Q: The target is the 2Fe-2S ferredoxin YfaE from Nocardia.

Target sequence: MTDSPALRVELRRSGTTVTVLPAHTVLEALENQGIEVASLCRAGLCGSCEVTVLGAEFESTEPPEAIVSRPGGCAIRLCVATTGTLTRLVLDL

Starting minibinder: SSAALRRKLKKLRAVMLVYIDKKSGKKRSLMHPARLKSDDTIIVTDADGNPYEVVFDGGVAGSEADVAVAIKRVFSGLEIVDVLFFYANN

Predicted structure:
């Protein structure tokens, strides 16, 4: 008996909403919808696919490990971001 | 000192609002981008893109706790039990 919600991802610039299922990362879900996101992944590291976060909701008192604080604002590493405790995500895409 | 709080708040990037969800009774969290606007005001932006000016008592001469109190006042529709501050790493 689990009530783990799917992760809802909103892309602010396009207005598109994508649902991420437990078997997928956010990056995979966006790519499955034909959405190009990996323009900055040239560093060769899976964690380098960072996108600015405009909002997040989650079922814990600790932020997911995928969310990082940078001088330009908070970002999320899409290649490791999964449903987990994260229930809503708004990206600057 | 007021200079110390000002320096700290200049690095502010987000706040996390920990609240009790009335329907489930469980703790949930909202992370909102935030930044210092002036010596007594931060801007907190919700997930829908709405900016909120949060004016905190005492400004930078006060404390981080005064900022948390002001945030709870602005977001009073939530039963907020904790406010966490996320600062840029150097």
């Amino acid at each position: 008996m689990t009530d783990s919600p799917a992760l809802r991802v909103e892309l602010r610039r396009s207005g598109t909403t994508v649902t991420v299922l437990p078997a997928h990362t956010v990056l995979e879900a966006l790519e499955n919808q034909g959405i190009e996101v990996a323009s900055l992944c040239r560093a060769g590291l899976c964690g380098s696919c960072e996108v600015t976060v405009l909002g997040a909701e989650f079922e814990s008192t600790e932020p997911p490990e995928a969310i990082v604080s940078r001088p330009g604002g908070c970002a999320i590493r899409l290649c490791v971001a999964t449903t987990g405790t994260l229930t809503r995500l708004v990206l600057d895409l | 000192s007021s200079a110390a709080l000002r320096r700290k708040l200049k690095k502010l990037r987000a706040v996390m609002l920990v609240y009790i969800d009335k329907k489930s009774g469980k703790k949930r969290s909202l992370m909102h981008p935030a930044r210092l606007k002036s010596d007594d005001t931060i801007i907190v932006t919700d997930a829908d893109g709405n900016p909120y000016e949060v004016v905190f008592d005492g400004g930078v001469a006060g404390s981080e706790a005064d900022v948390a109190v002001a945030i709870k006042r602005v977001f009073s529709g939530l039963e907020i039990v904790d406010v966490l501050f996320f600062y840029a790493n150097n």

A: All structures and binding effects here are computed, and confirming them would take experiments.

Q: Is a gain, a loss or no change predicted from p.Met31Leu in the binder?

A: A gain, so this variant becomes the reference. Either residue, on binder strand 2, forms a backbone hydrogen bond with target Ala56 and rests against target Ile67. Leucine also packs against Ala56, suggesting that its branched shape fits this nonpolar patch better.

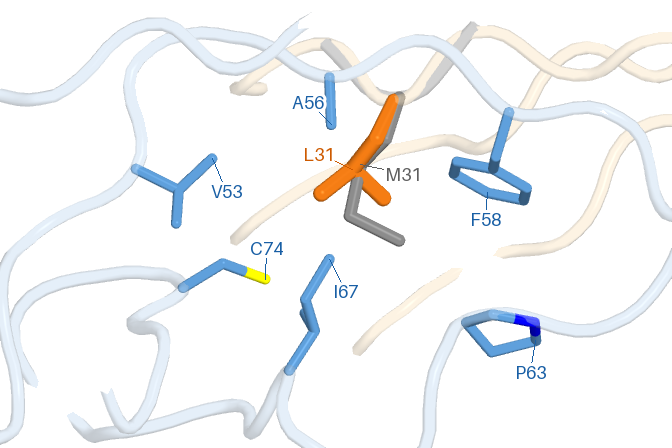
The p.Met31Leu site, with the old side chain gray, the new one orange, and target residues including Ala56 and Ile67 blue. These views use one predicted model apiece and draw its polar contacts as dashes; the text goes by what most predictions agree on, which may be fewer bonds.

Q: How should p.Leu31Gln rank against the reference in predicted binding?

A: Far below it. Leucine lies against target Ala56 and Ile67, whereas the glutamine variant cannot be placed reliably on the target. A polar amide is probably costly to bury there.

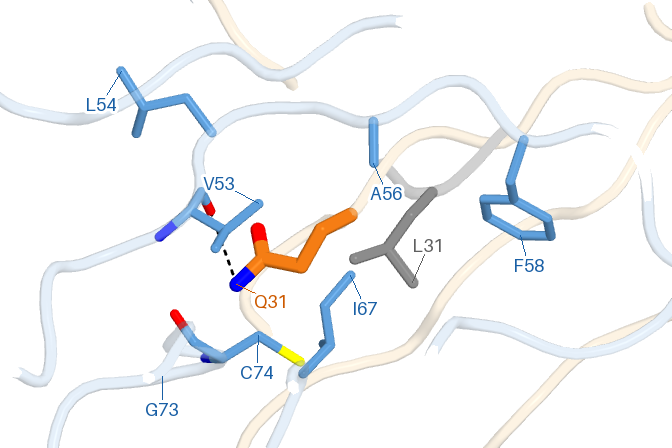
The p.Leu31Gln site with target Ala56, Phe58 and Ile67.

Q: For p.Leu84Lys, which way does modelled binding move, if at all?

A: Upward, and the replacement is kept. Leucine on binder strand 5 only grazes target Thr61. The longer, positively charged lysine hydrogen-bonds to that residue's backbone and forms a salt bridge with target Glu62, which likely explains the gain.

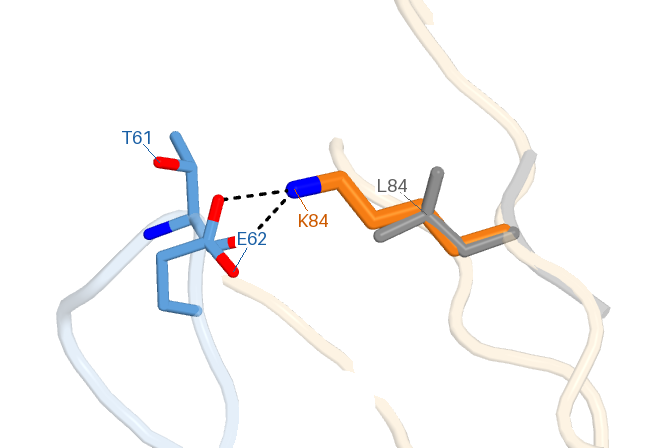
The p.Leu84Lys site with target Thr61 and Glu62.

Q: Consider p.Ala14Arg. Does it raise, lower or preserve predicted binding?

A: It lowers it sharply. Alanine on binder strand 1 just reaches target Cys74, while arginine contacts target Ile67, Val68 and Cys74 and hydrogen-bonds to Ser69. However, binder Arg13 and Tyr87 lose their hydrogen bonds to target Pro71 and Ser69, and binder Val18 leaves target Thr61. The added bulk seems to disturb the surrounding fit.

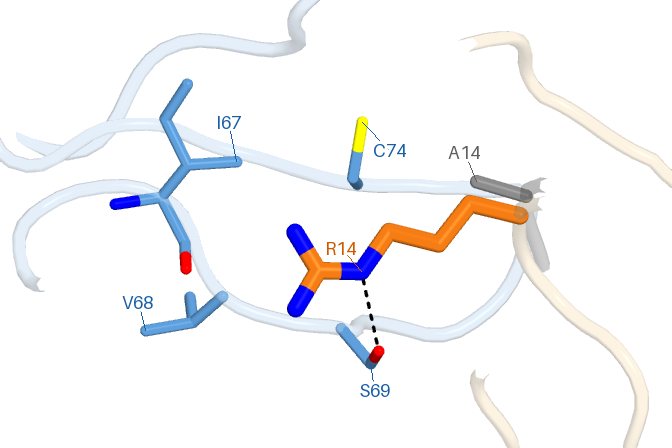
The p.Ala14Arg site with target Ile67, Val68, Ser69 and Cys74.

Q: Gain, loss or no change from p.Arg28Phe?

A: Essentially no predicted change, so the reference stands. Arginine on binder strand 2 forms salt bridges with target Glu57 and Glu59 and a hydrogen bond with Thr87. Phenylalanine merely leans on Glu59, but binder Lys26 gains a salt bridge to that glutamate, which may compensate.

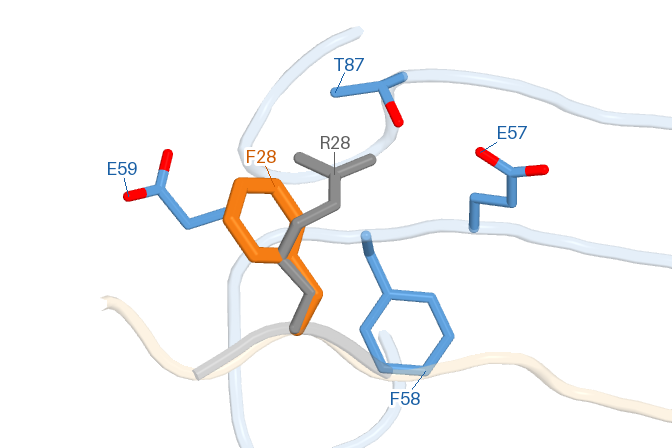
The p.Arg28Phe site with target Glu57, Glu59 and Thr87.

Q: Where does p.Phe86Leu rank in computed binding?

A: Level with the reference, and it is not kept. This side chain on binder strand 5 trades target Pro63 for Cys74, while binder Leu31 stops packing against target Ala56. One nonpolar contact apparently substitutes for another.

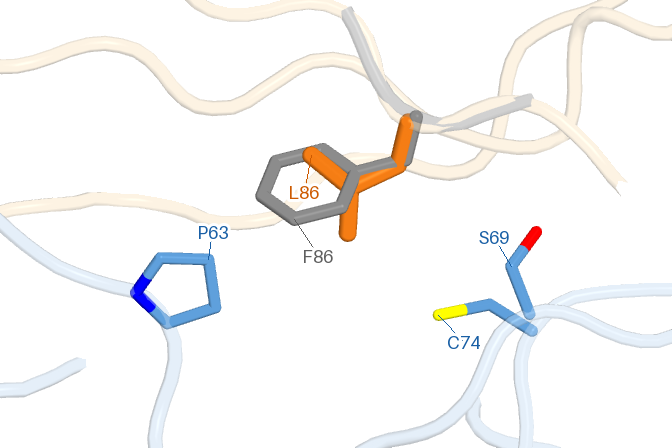
The p.Phe86Leu site with target Pro63, Ser69 and Cys74.

Q: What is the direction of any change with p.Leu30Asn?

A: No real shift is predicted, so leucine stays. It sits against target Glu57 from binder strand 2, whereas asparagine only brushes target Ala56 and Glu57. That packing seems to contribute little.

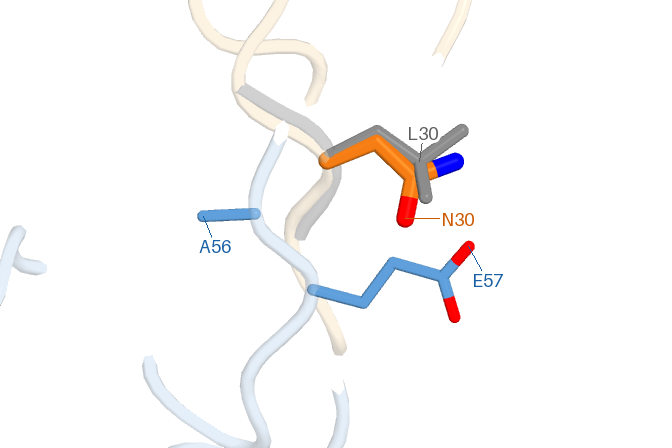
The p.Leu30Asn site with target Ala56 and Glu57.

Q: Does p.Asn89Met raise, lower or preserve expected binding?

A: It preserves it, leaving the reference unchanged. Asparagine in this binder loop hardly reaches target Ser69, and methionine finds no consistent partner, so little is lost or gained.

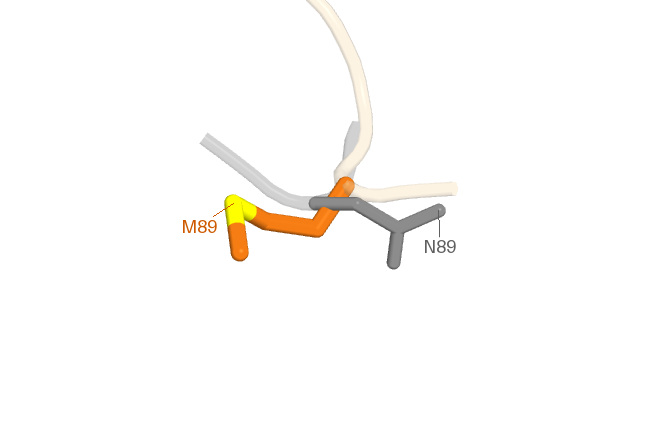
The p.Asn89Met site, with no target residue near enough to draw.

Q: Is p.Pro33Arg a predicted gain, a loss or neither?

A: Neither, so proline remains on binder strand 2. Both residues touch target Leu54. Arginine adds a hydrogen bond to its backbone, and binder Ala47 now meets target Gly55. But like charges also approach: binder Arg33 nears target Arg12, and binder Asp48 nears target Glu10. These effects may cancel.

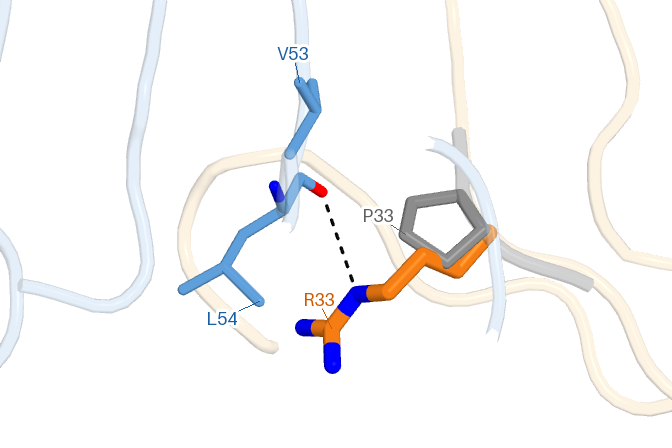
The p.Pro33Arg site with target Val53 and Leu54.

Q: How does p.Leu31Val rank against the reference?

A: Below it in predicted binding. Valine retains the backbone hydrogen bond to target Ala56 and contact with target Phe58, but loses leucine's packing against both Ala56 and Ile67. Although nonpolar, it is probably too short to fill the patch.

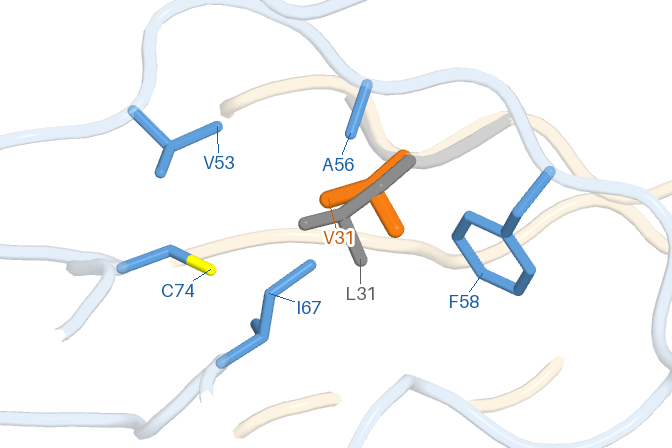
The p.Leu31Val site with target Ala56, Phe58 and Ile67.

Q: Which way, if either, does p.Leu30Met move modelled binding?

A: Neither way, and it is set aside. Like asparagine, methionine gives up leucine's contact with target Glu57 for a light touch on Ala56 and Glu57. Binder Leu31 also loses its packing with target Ala56. Position 30 again looks tolerant.

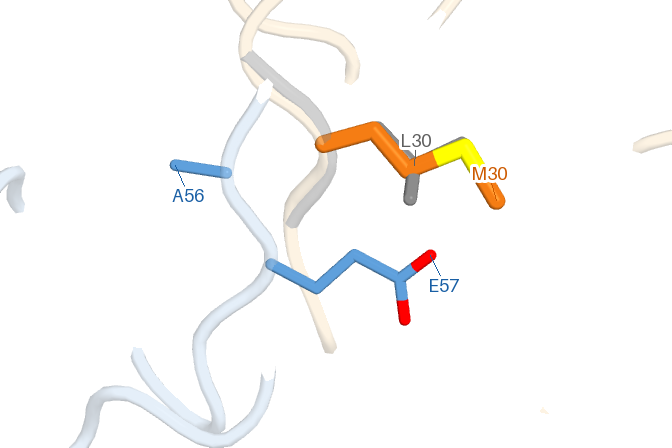
The p.Leu30Met site with target Ala56 and Glu57.

Q: Consider p.Arg13Asn. Is predicted binding raised, lowered or preserved?

A: Raised, making this the new reference. Arginine on binder strand 1 hydrogen-bonds to the target backbone at Arg70 and Pro71 and lies against Pro71 and Gly73. Asparagine gives up Pro71, keeps the other contacts, and adds hydrogen bonds to target Ser69 and the Gly73 backbone. Its compact amide, both donor and acceptor, seems to suit this turn in the target.

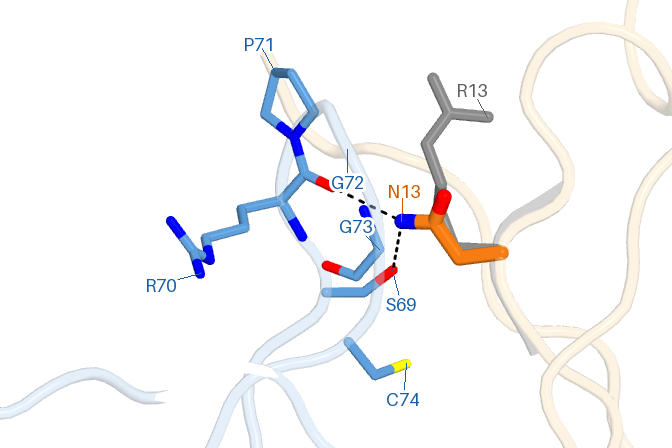
The p.Arg13Asn site with target Ser69, Arg70, Pro71 and Gly73.

Q: Gain, loss or no change from p.Phe86Met?

A: No appreciable change is predicted, so phenylalanine stays. Methionine maintains the contact with target Pro63 and adds Cys74. Together with the leucine variant, this suggests that the aromatic ring is dispensable.

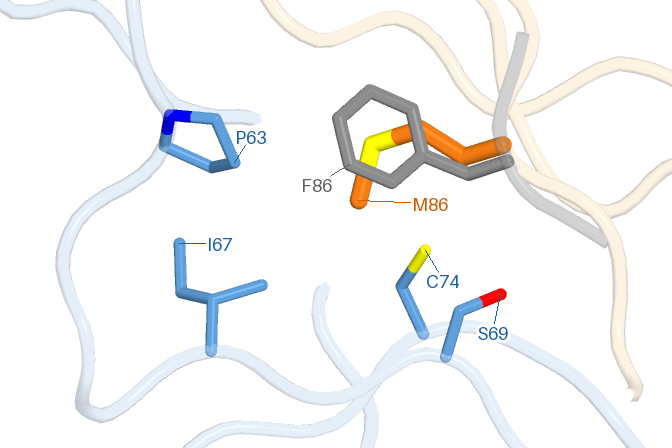
The p.Phe86Met site with target Pro63 and Cys74.

Q: Where does p.Met16Val rank in expected binding?

A: About level with the reference, which stands. Methionine on binder strand 1 spans target Phe58, Glu62 and Pro63. Valine reaches only Phe58, and binder Leu31 loses contact with target Ile67. The contacts don't explain why this costs so little.

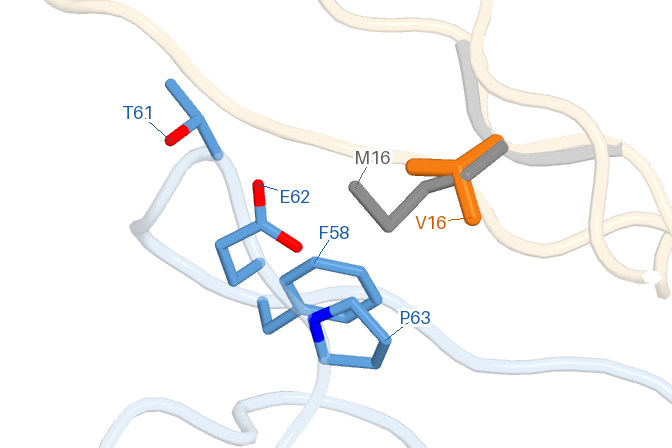
The p.Met16Val site with target Phe58, Glu62 and Pro63.

Q: For p.Lys27Tyr, does computed binding go up, go down or hold?

A: It holds, and lysine is retained. Both side chains rest against target Thr61 from binder strand 2, so the ring can apparently stand in for lysine's hydrocarbon stem.

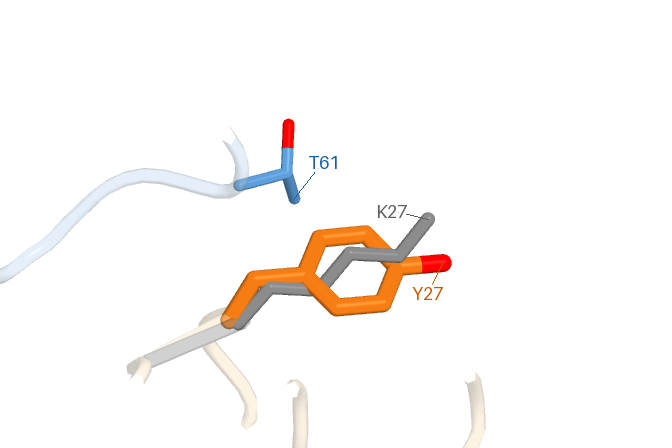
The p.Lys27Tyr site with target Thr61.

Q: Does p.Ala88Pro raise, lower or preserve predicted binding?

A: It preserves it and is not carried forward. Alanine in this binder loop skims target Ser69, Arg70 and Pro71. Proline settles against the latter two, but binder Asp48 approaches the similarly charged target Glu10, possibly offsetting any benefit.

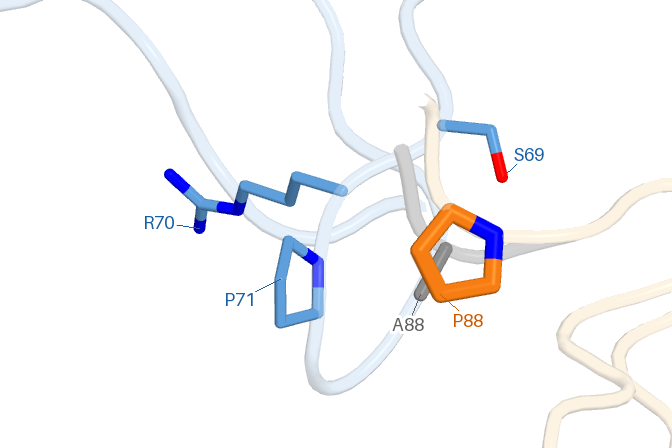
The p.Ala88Pro site with target Ser69, Arg70 and Pro71.

Q: Gain, loss or no change from p.Leu31Lys?

A: A large predicted loss. Leucine fits against target Ala56 and Ile67, but with lysine no dependable bound arrangement emerges. As with glutamine, the likely problem is a water-loving group on a nonpolar patch.

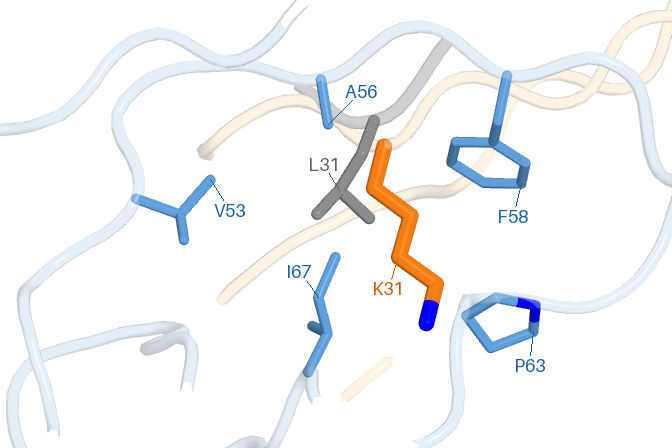
The p.Leu31Lys variant laid onto the earlier design's pose, with target Ala56, Phe58 and Ile67.

Q: Which design ranks best overall?

A: The one carrying p.Arg13Asn + p.Met31Leu + p.Leu84Lys. It is predicted to bind far better than the start, with a confidently modelled interface.

Its sequence: SSAALRRKLKKLNAVMLVYIDKKSGKKRSLLHPARLKSDDTIIVTDADGNPYEVVFDGGVAGSEADVAVAIKRVFSGLEIVDVKFFYANN

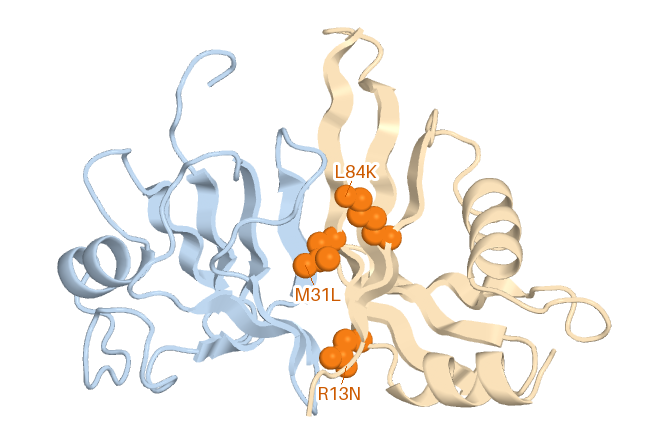
The whole final complex, with the target pale blue, the binder pale orange, and side chains that differ from the start as orange spheres.

Q: What does this target want from a binder?

A: The predictions favor a binder strand that pairs with the target backbone, through binder Ser29 and Leu31 to target Phe58 and Ala56. Position 31 does best with a nonpolar side chain long enough to reach target Ile67: leucine ranks above methionine and valine. They also favor a short amide at binder position 13, hydrogen-bonding to the target turn from Ser69 to Gly73, and a lysine at 84 beside target Thr61 and Glu62.

Binder position 86 accepts each nonpolar side chain tried, and positions 16, 27, 28, 30, 33, 88 and 89 tolerate their replacements without predicted benefit. The predictions argue against a polar, charged or shortened side chain at 31, and against a bulky arginine at 14, where new contacts come at the expense of existing ones.